The target is a DIX domain-containing protein.

Target sequence: MITELPHSQSSPTVSSACTKVLYFTDRSLTPFMVNIPKRLGEVTLKDFKAAIDREGNHRYHFKALDPEFGTVKEEVFHDDDAIPGWEGKIVAWVEEDHGEN

Starting minibinder sequence: MSEHERRIRYALTMLRDFEREGNLRRAYAEMLHIRRVLERWMNDPSFSASEKALAARVYRRADRLIREAEAQ

The two are predicted to dock like this:
């Protein structure tokens, strides 16, 4: 009996403590897949950026359900913002940002 | 068939599938992505003139479907 109630017990399978991420770049219709060891809803843009580890400036859009329209791309800007999920996973578009200055 | 043409035709297949399913609003995010990738291919110097022309035709189809979804 101790405060180890959330044991570091691990399942060898992909569990609900992991979020599957599918992301597309500007150059391909075929996605990359990664897992982020956080529950959907707890994954932030900072977590997403660390997981894909891509150089340069990007814009990040995420598939989201809009109750009136259908599916939309939701842009997320701030590192601390939570990423919207879609059908139990994150579906993302990572676009190169070629700002001028 | 070149690899570039194969990719462009795969995009066309995806768009035709979305049309057949009759659920353009559900595919809206995918169609936006397809249009953006085709735009990049149209401006990519490694694509031949014929490949760019094919990409442009598929781009216009994606654009039309996107507008249809938006007009709902």
């Amino acid at each position: 009996m101790i405060t180890e109630l959330p044991h570091s017990q691990s399942s060898p399978t992909v569990s609900s403590a992991c979020t599957k991420v599918l992301y597309f770049t500007d150059r391909s219709l075929t996605p990359f897949m990664v897992n982020i060891p956080k529950r959907l809803g707890e994954v932030t843009l900072k977590d997403f950026k660390a997981a894909i580890d891509r150089e340069g400036n990007h814009r990040y859009h995420f598939k989201a359900l809009d109750p009136e329209f259908g599916t939309v791309k939701e842009e997320v800007f701030h590192d601390d913002d939570a990423i919207p999920g879609w059908e139990g996973k994150i579906v993302a578009w990572v676009e190169e940002d070629h700002g001028e200055n | 068939m070149s690899e570039h043409e194969r990719r462009i035709r795969y995009a066309l297949t995806m768009l035709r599938d979305f049309e057949r399913e009759g659920n353009l609003r559900r595919a809206y995010a995918e169609m936006l992505h397809i249009r953006r990738v085709l735009e990049r291919w149209m401006n990519d110097p490694s694509f031949s003139a014929s490949e760019k022309a094919l990409a442009a035709r598929v781009y216009r189809r994606a654009d039309r479907l996107i507008r249809e979804a938006e007009a709902q």

All structures and outcomes here are computed rather than measured, with effects on binding inferred from the interfaces of modelled complexes.

## Candidate 1

What does Ala29→Ser/Arg40→Lys do to the starting binder?

Prediction: The pair is strongly damaging. In the binder's second helix, Ala29 rests against target Trp93 and Arg40 forms a salt bridge with target Asp26. The variant cannot be placed reliably on the target, and neither substitution can be blamed alone. The starting design remains the incumbent, the best design so far.

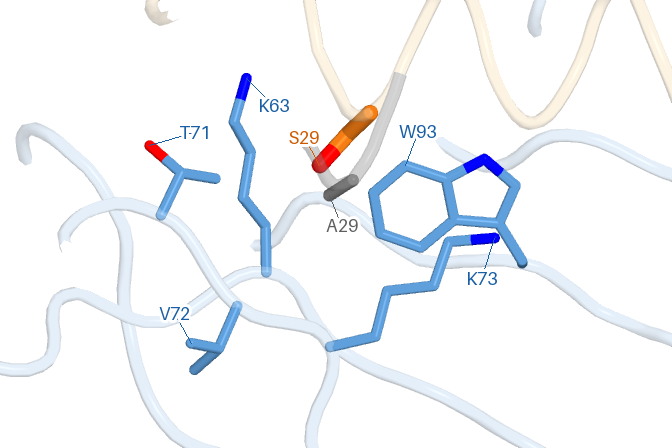
Ala29→Ser near target Lys63, Lys73 and Trp93, with the old side chain gray, the new one orange and target residues blue. Throughout, dashed lines are the polar contacts of just the one model drawn; the description keeps to bonds found in a majority of the models.

## Candidate 2

How does the binder respond to Arg25→Leu?

Prediction: Severe damage follows. Arg25, early in the second helix, lies against target Phe69 and hydrogen-bonds to the backbone of target Glu68 and Phe69. Leucine's side chain cannot form such bonds, which may be why no dependable binding mode emerges.

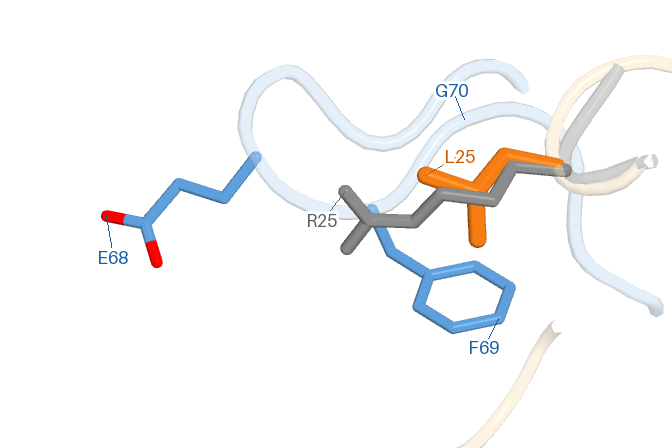
Arg25→Leu overlaid on the earlier pose, beside target Glu68, Phe69 and Gly70.

## Candidate 3

What comes of Ala11→Glu in the first helix?

Prediction: It is highly damaging. Ala11 only grazes target Leu29, and the variant's placement is uncertain. A larger, charged side chain probably fits poorly beside that hydrophobic loop residue.

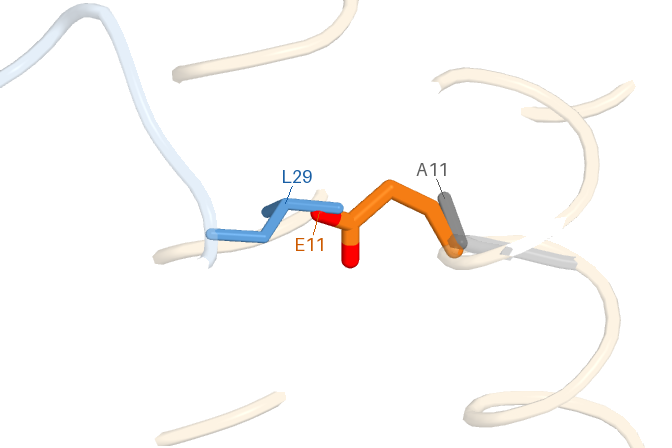
Ala11→Glu overlaid on the earlier pose, next to target Leu29.

## Candidate 4

What is the effect of Arg40→Tyr?

Prediction: The substitution is advantageous and joins the incumbent. Tyrosine trades the salt bridge with target Asp26 for a hydrogen bond, still lies against that residue, and also reaches target Arg27. A ring with a polar tip may cover this loop better while still partnering the aspartate.

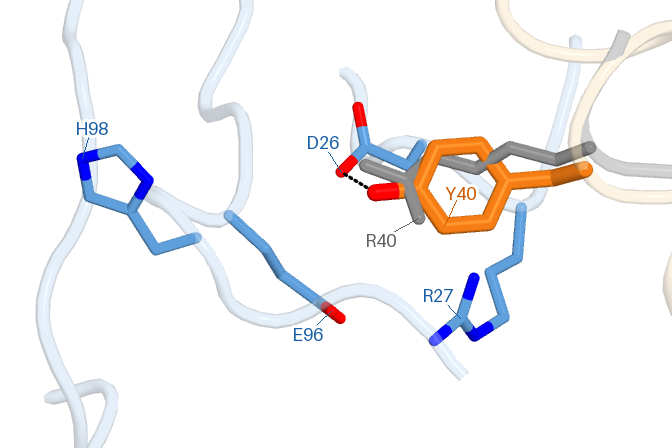
Arg40→Tyr with target Asp26, Arg27, Glu96 and His98.

## Candidate 5

How does Arg25→Pro fare with Tyr40 in place?

Prediction: It is damaging. In the incumbent, Arg25 leans on target Phe69 and makes a backbone hydrogen bond to target Thr71. Proline keeps no lasting contact, and binder Tyr28 also leaves Phe69. Like leucine, proline may lack the reach and polarity suited to this edge of the site.

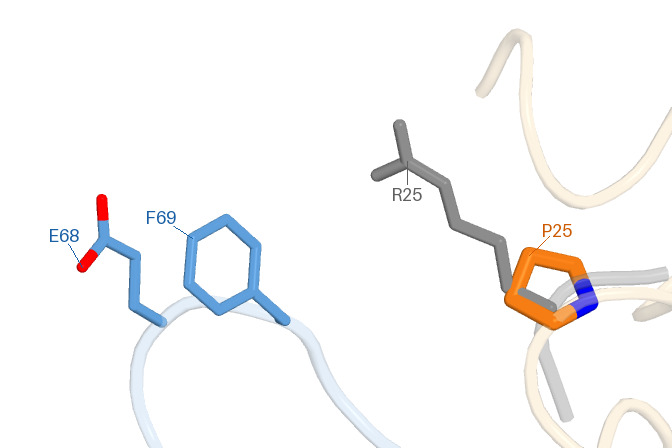
Arg25→Pro beside target Glu68 and Phe69.

## Candidate 6

What happens with Tyr28→Met?

Prediction: This second-helix substitution is damaging. Tyr28 sits against target Phe69, whereas methionine finds no consistent partner. A flexible chain seems a poor replacement for contact between aromatic rings.

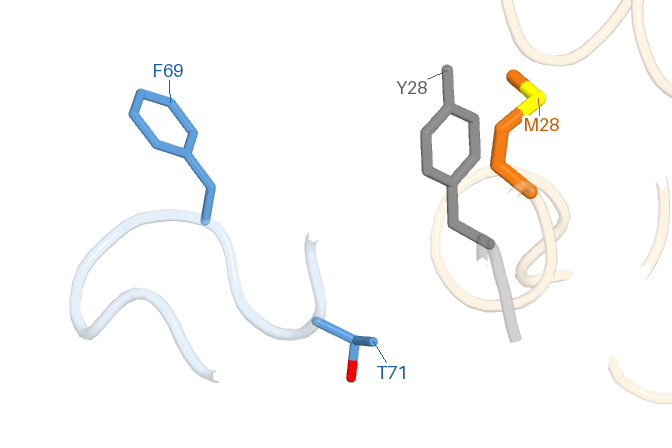
Tyr28→Met near target Phe69 and Thr71.

## Candidate 7

Where does Glu30→Ala leave the binder?

Prediction: The effect is severely damaging. Glu30, in the second helix, forms a salt bridge with Lys63 on a target strand. With alanine the complex is no longer well defined, suggesting that the charge pair helps position the helix.

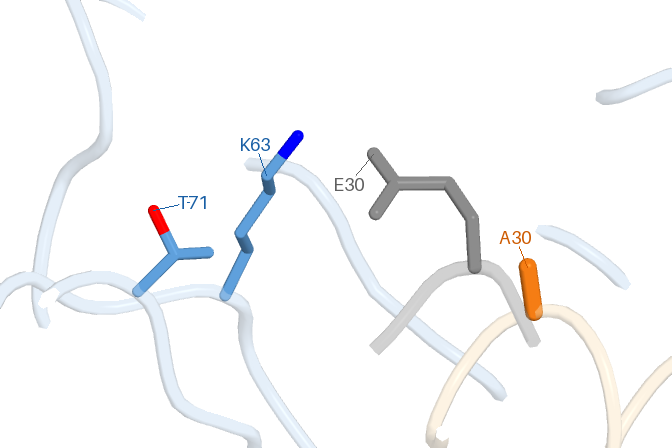
Glu30→Ala with target Lys63 and Thr71.

## Candidate 8

How does Tyr28→Val/Val37→Tyr compare with the incumbent?

Prediction: It is strongly damaging. Binder Tyr28 meets target Phe69, and binder Val37 nestles against target Arg27 and Leu29, but the variant has no trustworthy placement. Losing a ring at one site, crowding the loop at the other, or both could be responsible.

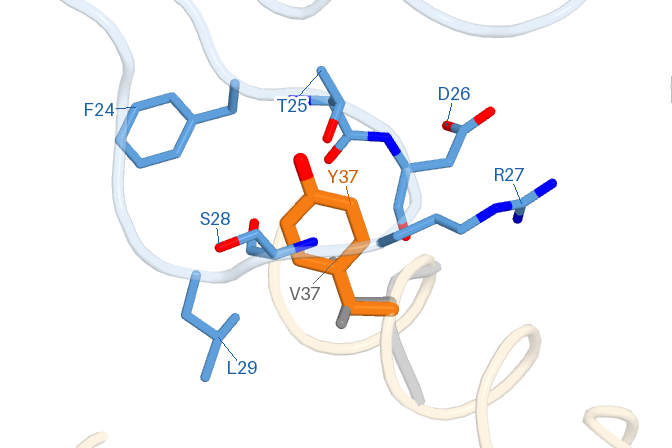
Val37→Tyr overlaid on the earlier pose, along target Phe24 through Leu29.

## Candidate 9

What about Val37→Ile?

Prediction: The substitution is damaging. Isoleucine gives up valine's packing with target Arg27 and Leu29 and merely brushes target Thr25, Asp26 and Ser28. Binder Tyr10, Ala11 and Arg25 gain contacts, but Leu32 and Tyr40 lose packing with target Lys73 and Asp26, respectively. The extra bulk may shift how the second helix sits.

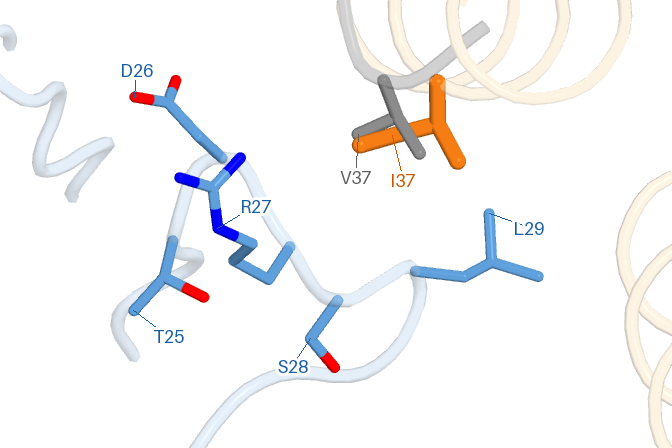
Val37→Ile beside target Thr25 through Leu29.

## Candidate 10

What follows from Ala11→Leu/Arg36→Lys?

Prediction: Together they are highly damaging. Ala11 lies just within reach of target Leu29, while Arg36 in the second helix forms salt bridges with target Asp26 and Glu95. Lysine keeps the charge but may span those acids less well. The variant's position is unresolved, however, and the two effects cannot be separated.

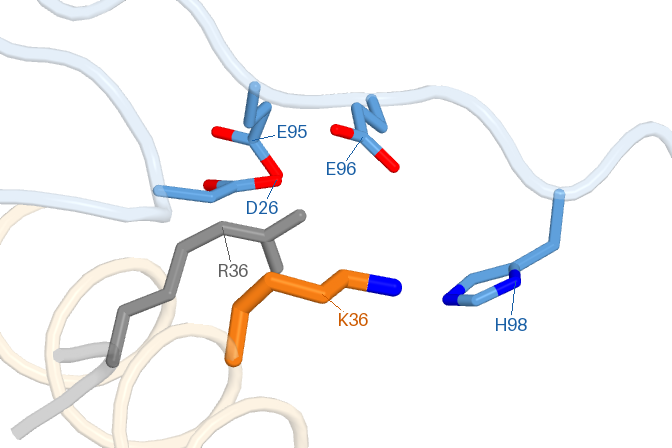
Arg36→Lys among target Asp26, Glu95, Glu96 and His98.

## Candidate 11

What does Ala11→Leu/Met14→Leu do in the first helix?

Prediction: The combination is severely damaging. Both original residues skim target Leu29, and the variant settles into no reliable arrangement. Since the previous candidate shares Ala11→Leu, crowding at binder position 11 is plausible but unproven.

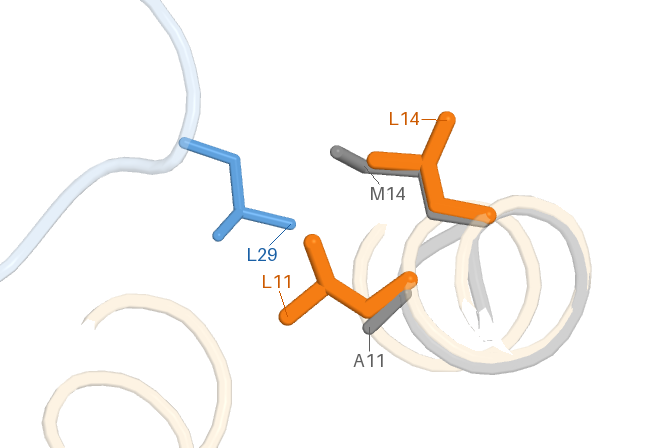
Ala11→Leu/Met14→Leu overlaid on the earlier pose, near target Leu29.

## Candidate 12

How does Leu32→Gln turn out?

Prediction: It proves damaging. Leu32, in the second helix, rests on target Lys73, probably along the lysine's hydrocarbon stem. The more polar glutamine hardly meets it, and binder Tyr28 loses its contact with target Phe69.

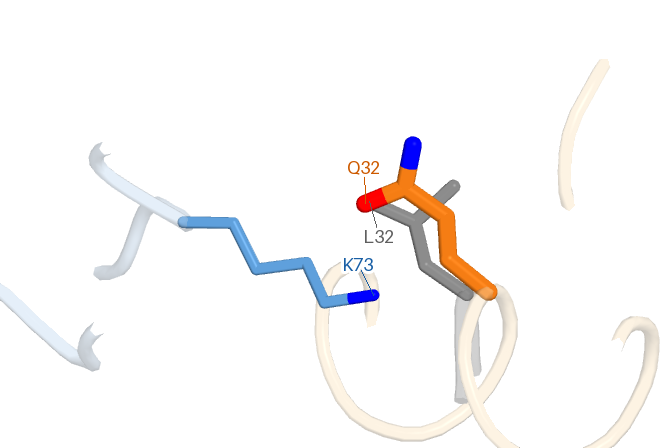
Leu32→Gln next to target Lys73.

## Candidate 13

What is the result of Tyr10→Trp/Leu32→Phe?

Prediction: The pair is damaging. Tyr10 in the first helix lies against target Leu29, but tryptophan holds no steady contact. Phenylalanine only grazes target Lys73, where leucine packed, and binder Tyr28 parts from target Phe69. Either larger side chain may be a poor fit.

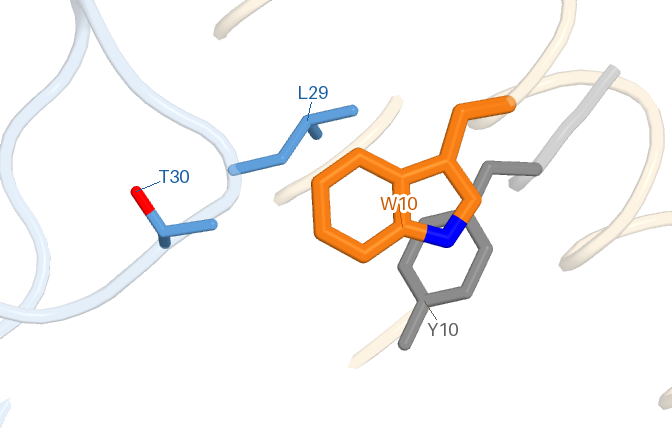
Tyr10→Trp beside target Leu29 and Thr30.

## Candidate 14

How does the binder take His33→Asn/Ile34→Leu?

Prediction: The pair is tolerated, with essentially no change, so the incumbent stays. In the second helix, His33 lies against target Phe24 and Trp93 and hydrogen-bonds to the backbone of target Ser28, while Ile34 brushes target Leu29.

The variant sits differently. Its Asn33 hydrogen-bonds to the backbone of target Pro31 and Met33 and touches target Phe32, and its Leu34 meets target Thr30. The tie therefore does not show that these residues are interchangeable in the original arrangement.

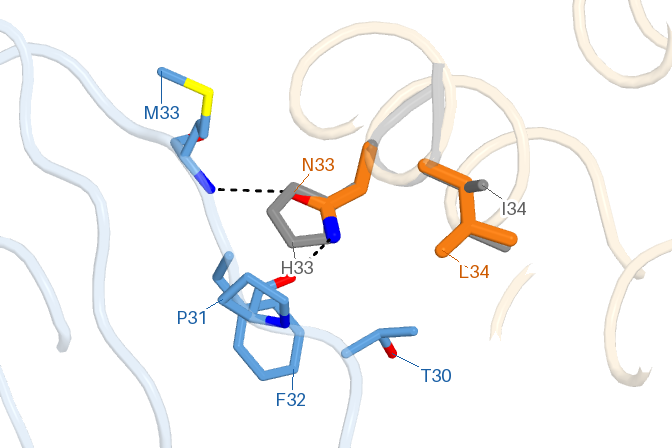
His33→Asn/Ile34→Leu with the old binder overlaid on the new pose, along target Thr30 through Met33.

## Candidate 15

What happens with Ala29→Glu?

Prediction: It is strongly damaging. Ala29 faces target Trp93, and with glutamate no convincing complex forms. Burying a charge against that aromatic surface is a likely cost.

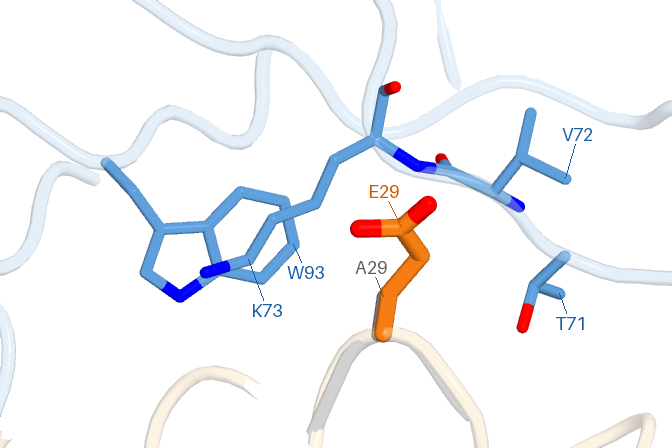
Ala29→Glu overlaid on the earlier pose, facing target Thr71, Val72, Lys73 and Trp93.

## Candidate 16

What comes of Arg7→Gln/Ala29→Phe?

Prediction: The pair is highly advantageous, and both substitutions enter the incumbent. Where alanine reached only target Trp93, binder Phe29 also covers target strand residues Thr71, Val72 and Lys73. Gln7, in the first helix, grazes target Leu29 just as arginine did.

Elsewhere, binder Tyr10 gains contact with target Thr30, and binder Ala11 and Met14 close on target Leu29. Binder Arg25 and Tyr28 release target Phe69, and binder Leu32 leaves Lys73. The ring's broader packing is the likelier source of the gain, though neither substitution is tested alone.

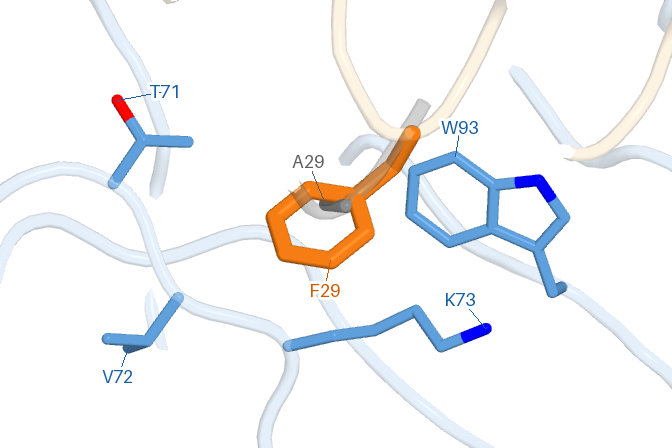
Ala29→Phe with target Thr71, Val72, Lys73 and Trp93.

## Candidate 17

How does Glu30→Tyr fare in this incumbent?

Prediction: The damage is severe. Tyrosine keeps glutamate's contact with target Phe24 and adds a hydrogen bond to the backbone of target Leu29, but forfeits the salt bridge with target Lys63. Binder Arg26 loses its links to target Lys63 and Glu87, binder Arg36 switches from target Glu95 to Asp26, and binder Tyr40 gains a hydrogen bond to that aspartate. Taken with Glu30→Ala, this suggests that the negative charge matters.

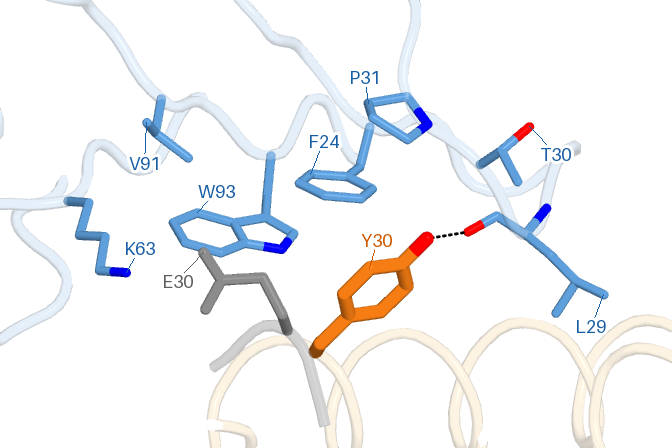
Glu30→Tyr among target Phe24, Leu29, Lys63 and Trp93.

## Candidate 18

What does Arg26→Gly do?

Prediction: It is advantageous and is carried into the incumbent. Near the start of the second helix, glycine retains the backbone hydrogen bond to target Lys63 while shedding arginine's packing with target Trp86 and salt bridge with target Glu87.

Binder Gln7 and Ile8 now press against target Leu29, with Gln7 also hydrogen-bonding to its backbone. Binder Tyr10 and Met14 leave that leucine, and binder Arg36 loses its salt bridge with target Glu95. Removing a long side chain may let the helices settle better, but the contacts alone do not explain the gain.

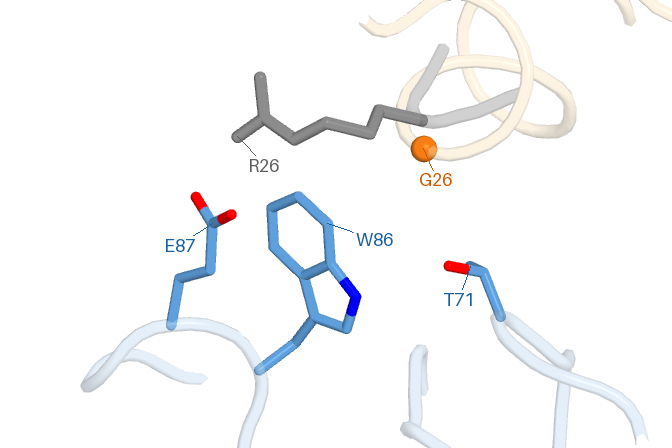
Arg26→Gly near target Thr71, Trp86 and Glu87.

## Candidate 19

What is the effect of Ala11→Lys?

Prediction: It is strongly damaging. Lysine preserves alanine's packing with target Leu29 and hydrogen-bonds to its backbone, but binder Gln7 loses both of those interactions and binder Tyr10 leaves target Thr30. New contacts from binder His33 to target Leu29 and from binder Arg36 to target Asp26 do not compensate. As with glutamate and leucine here, the likely problem is size.

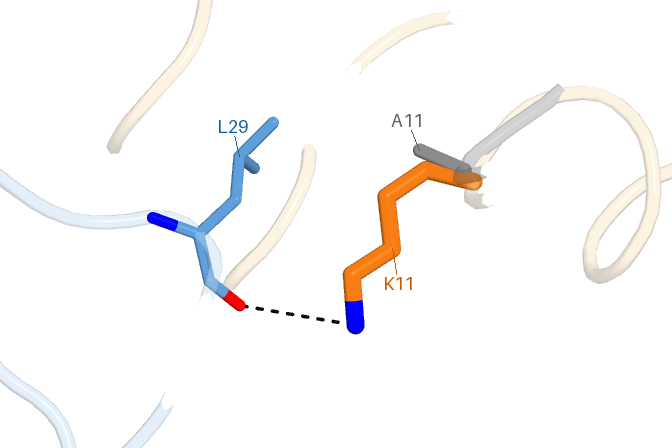
Ala11→Lys with the old binder overlaid on the new pose, beside target Leu29.

## The resulting design

The best design overall is candidate 18, which carries Arg7→Gln/Arg26→Gly/Ala29→Phe/Arg40→Tyr. Relative to the start, this set is predicted to be highly advantageous, and its interface is modelled with confidence.

Final sequence: MSEHERQIRYALTMLRDFEREGNLRGAYFEMLHIRRVLEYWMNDPSFSASEKALAARVYRRADRLIREAEAQ

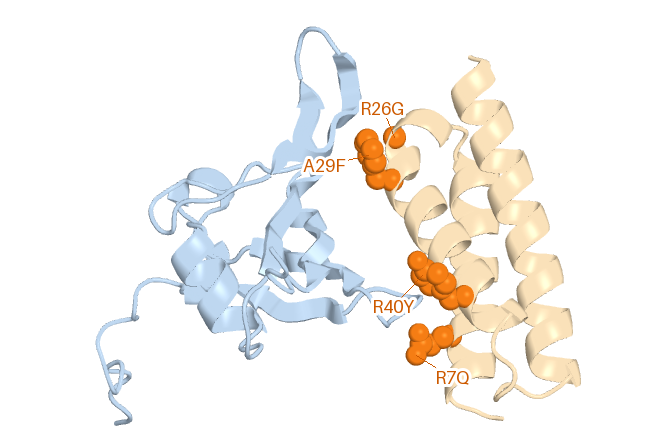
The whole final complex, with the target pale blue, the binder pale orange and side chains that differ from the start as orange spheres.

## What does this target want from a binder?

Against the target's strands, the predictions favor an aromatic ring at binder position 29, covering target Thr71 to Lys73 and Trp93, and a glutamate at binder position 30, paired with target Lys63. Binder His33 adds packing with target Phe24 and Trp93. At binder position 26, glycine is preferred to arginine.

Around target Leu29, they favor a largely hydrophobic pocket made of binder Ile8, Ala11, Ile34, Val37, Leu38 and Trp41, with Gln7 hydrogen-bonding to the leucine's backbone. Nearby, binder Tyr10 and Met14 meet target Thr30, and Met14 also reaches target Phe24 and Pro31. Tyrosine is favored at binder position 40 when introduced, although it is not among the final design's main contacts.

The predictions argue against enlarging binder Ala11 or Val37, placing an acid at binder position 29, or removing the acid at position 30. The replacements tried for binder Arg25, Tyr28 and Leu32 are also predicted to be damaging in the earlier designs, where those residues touch the target.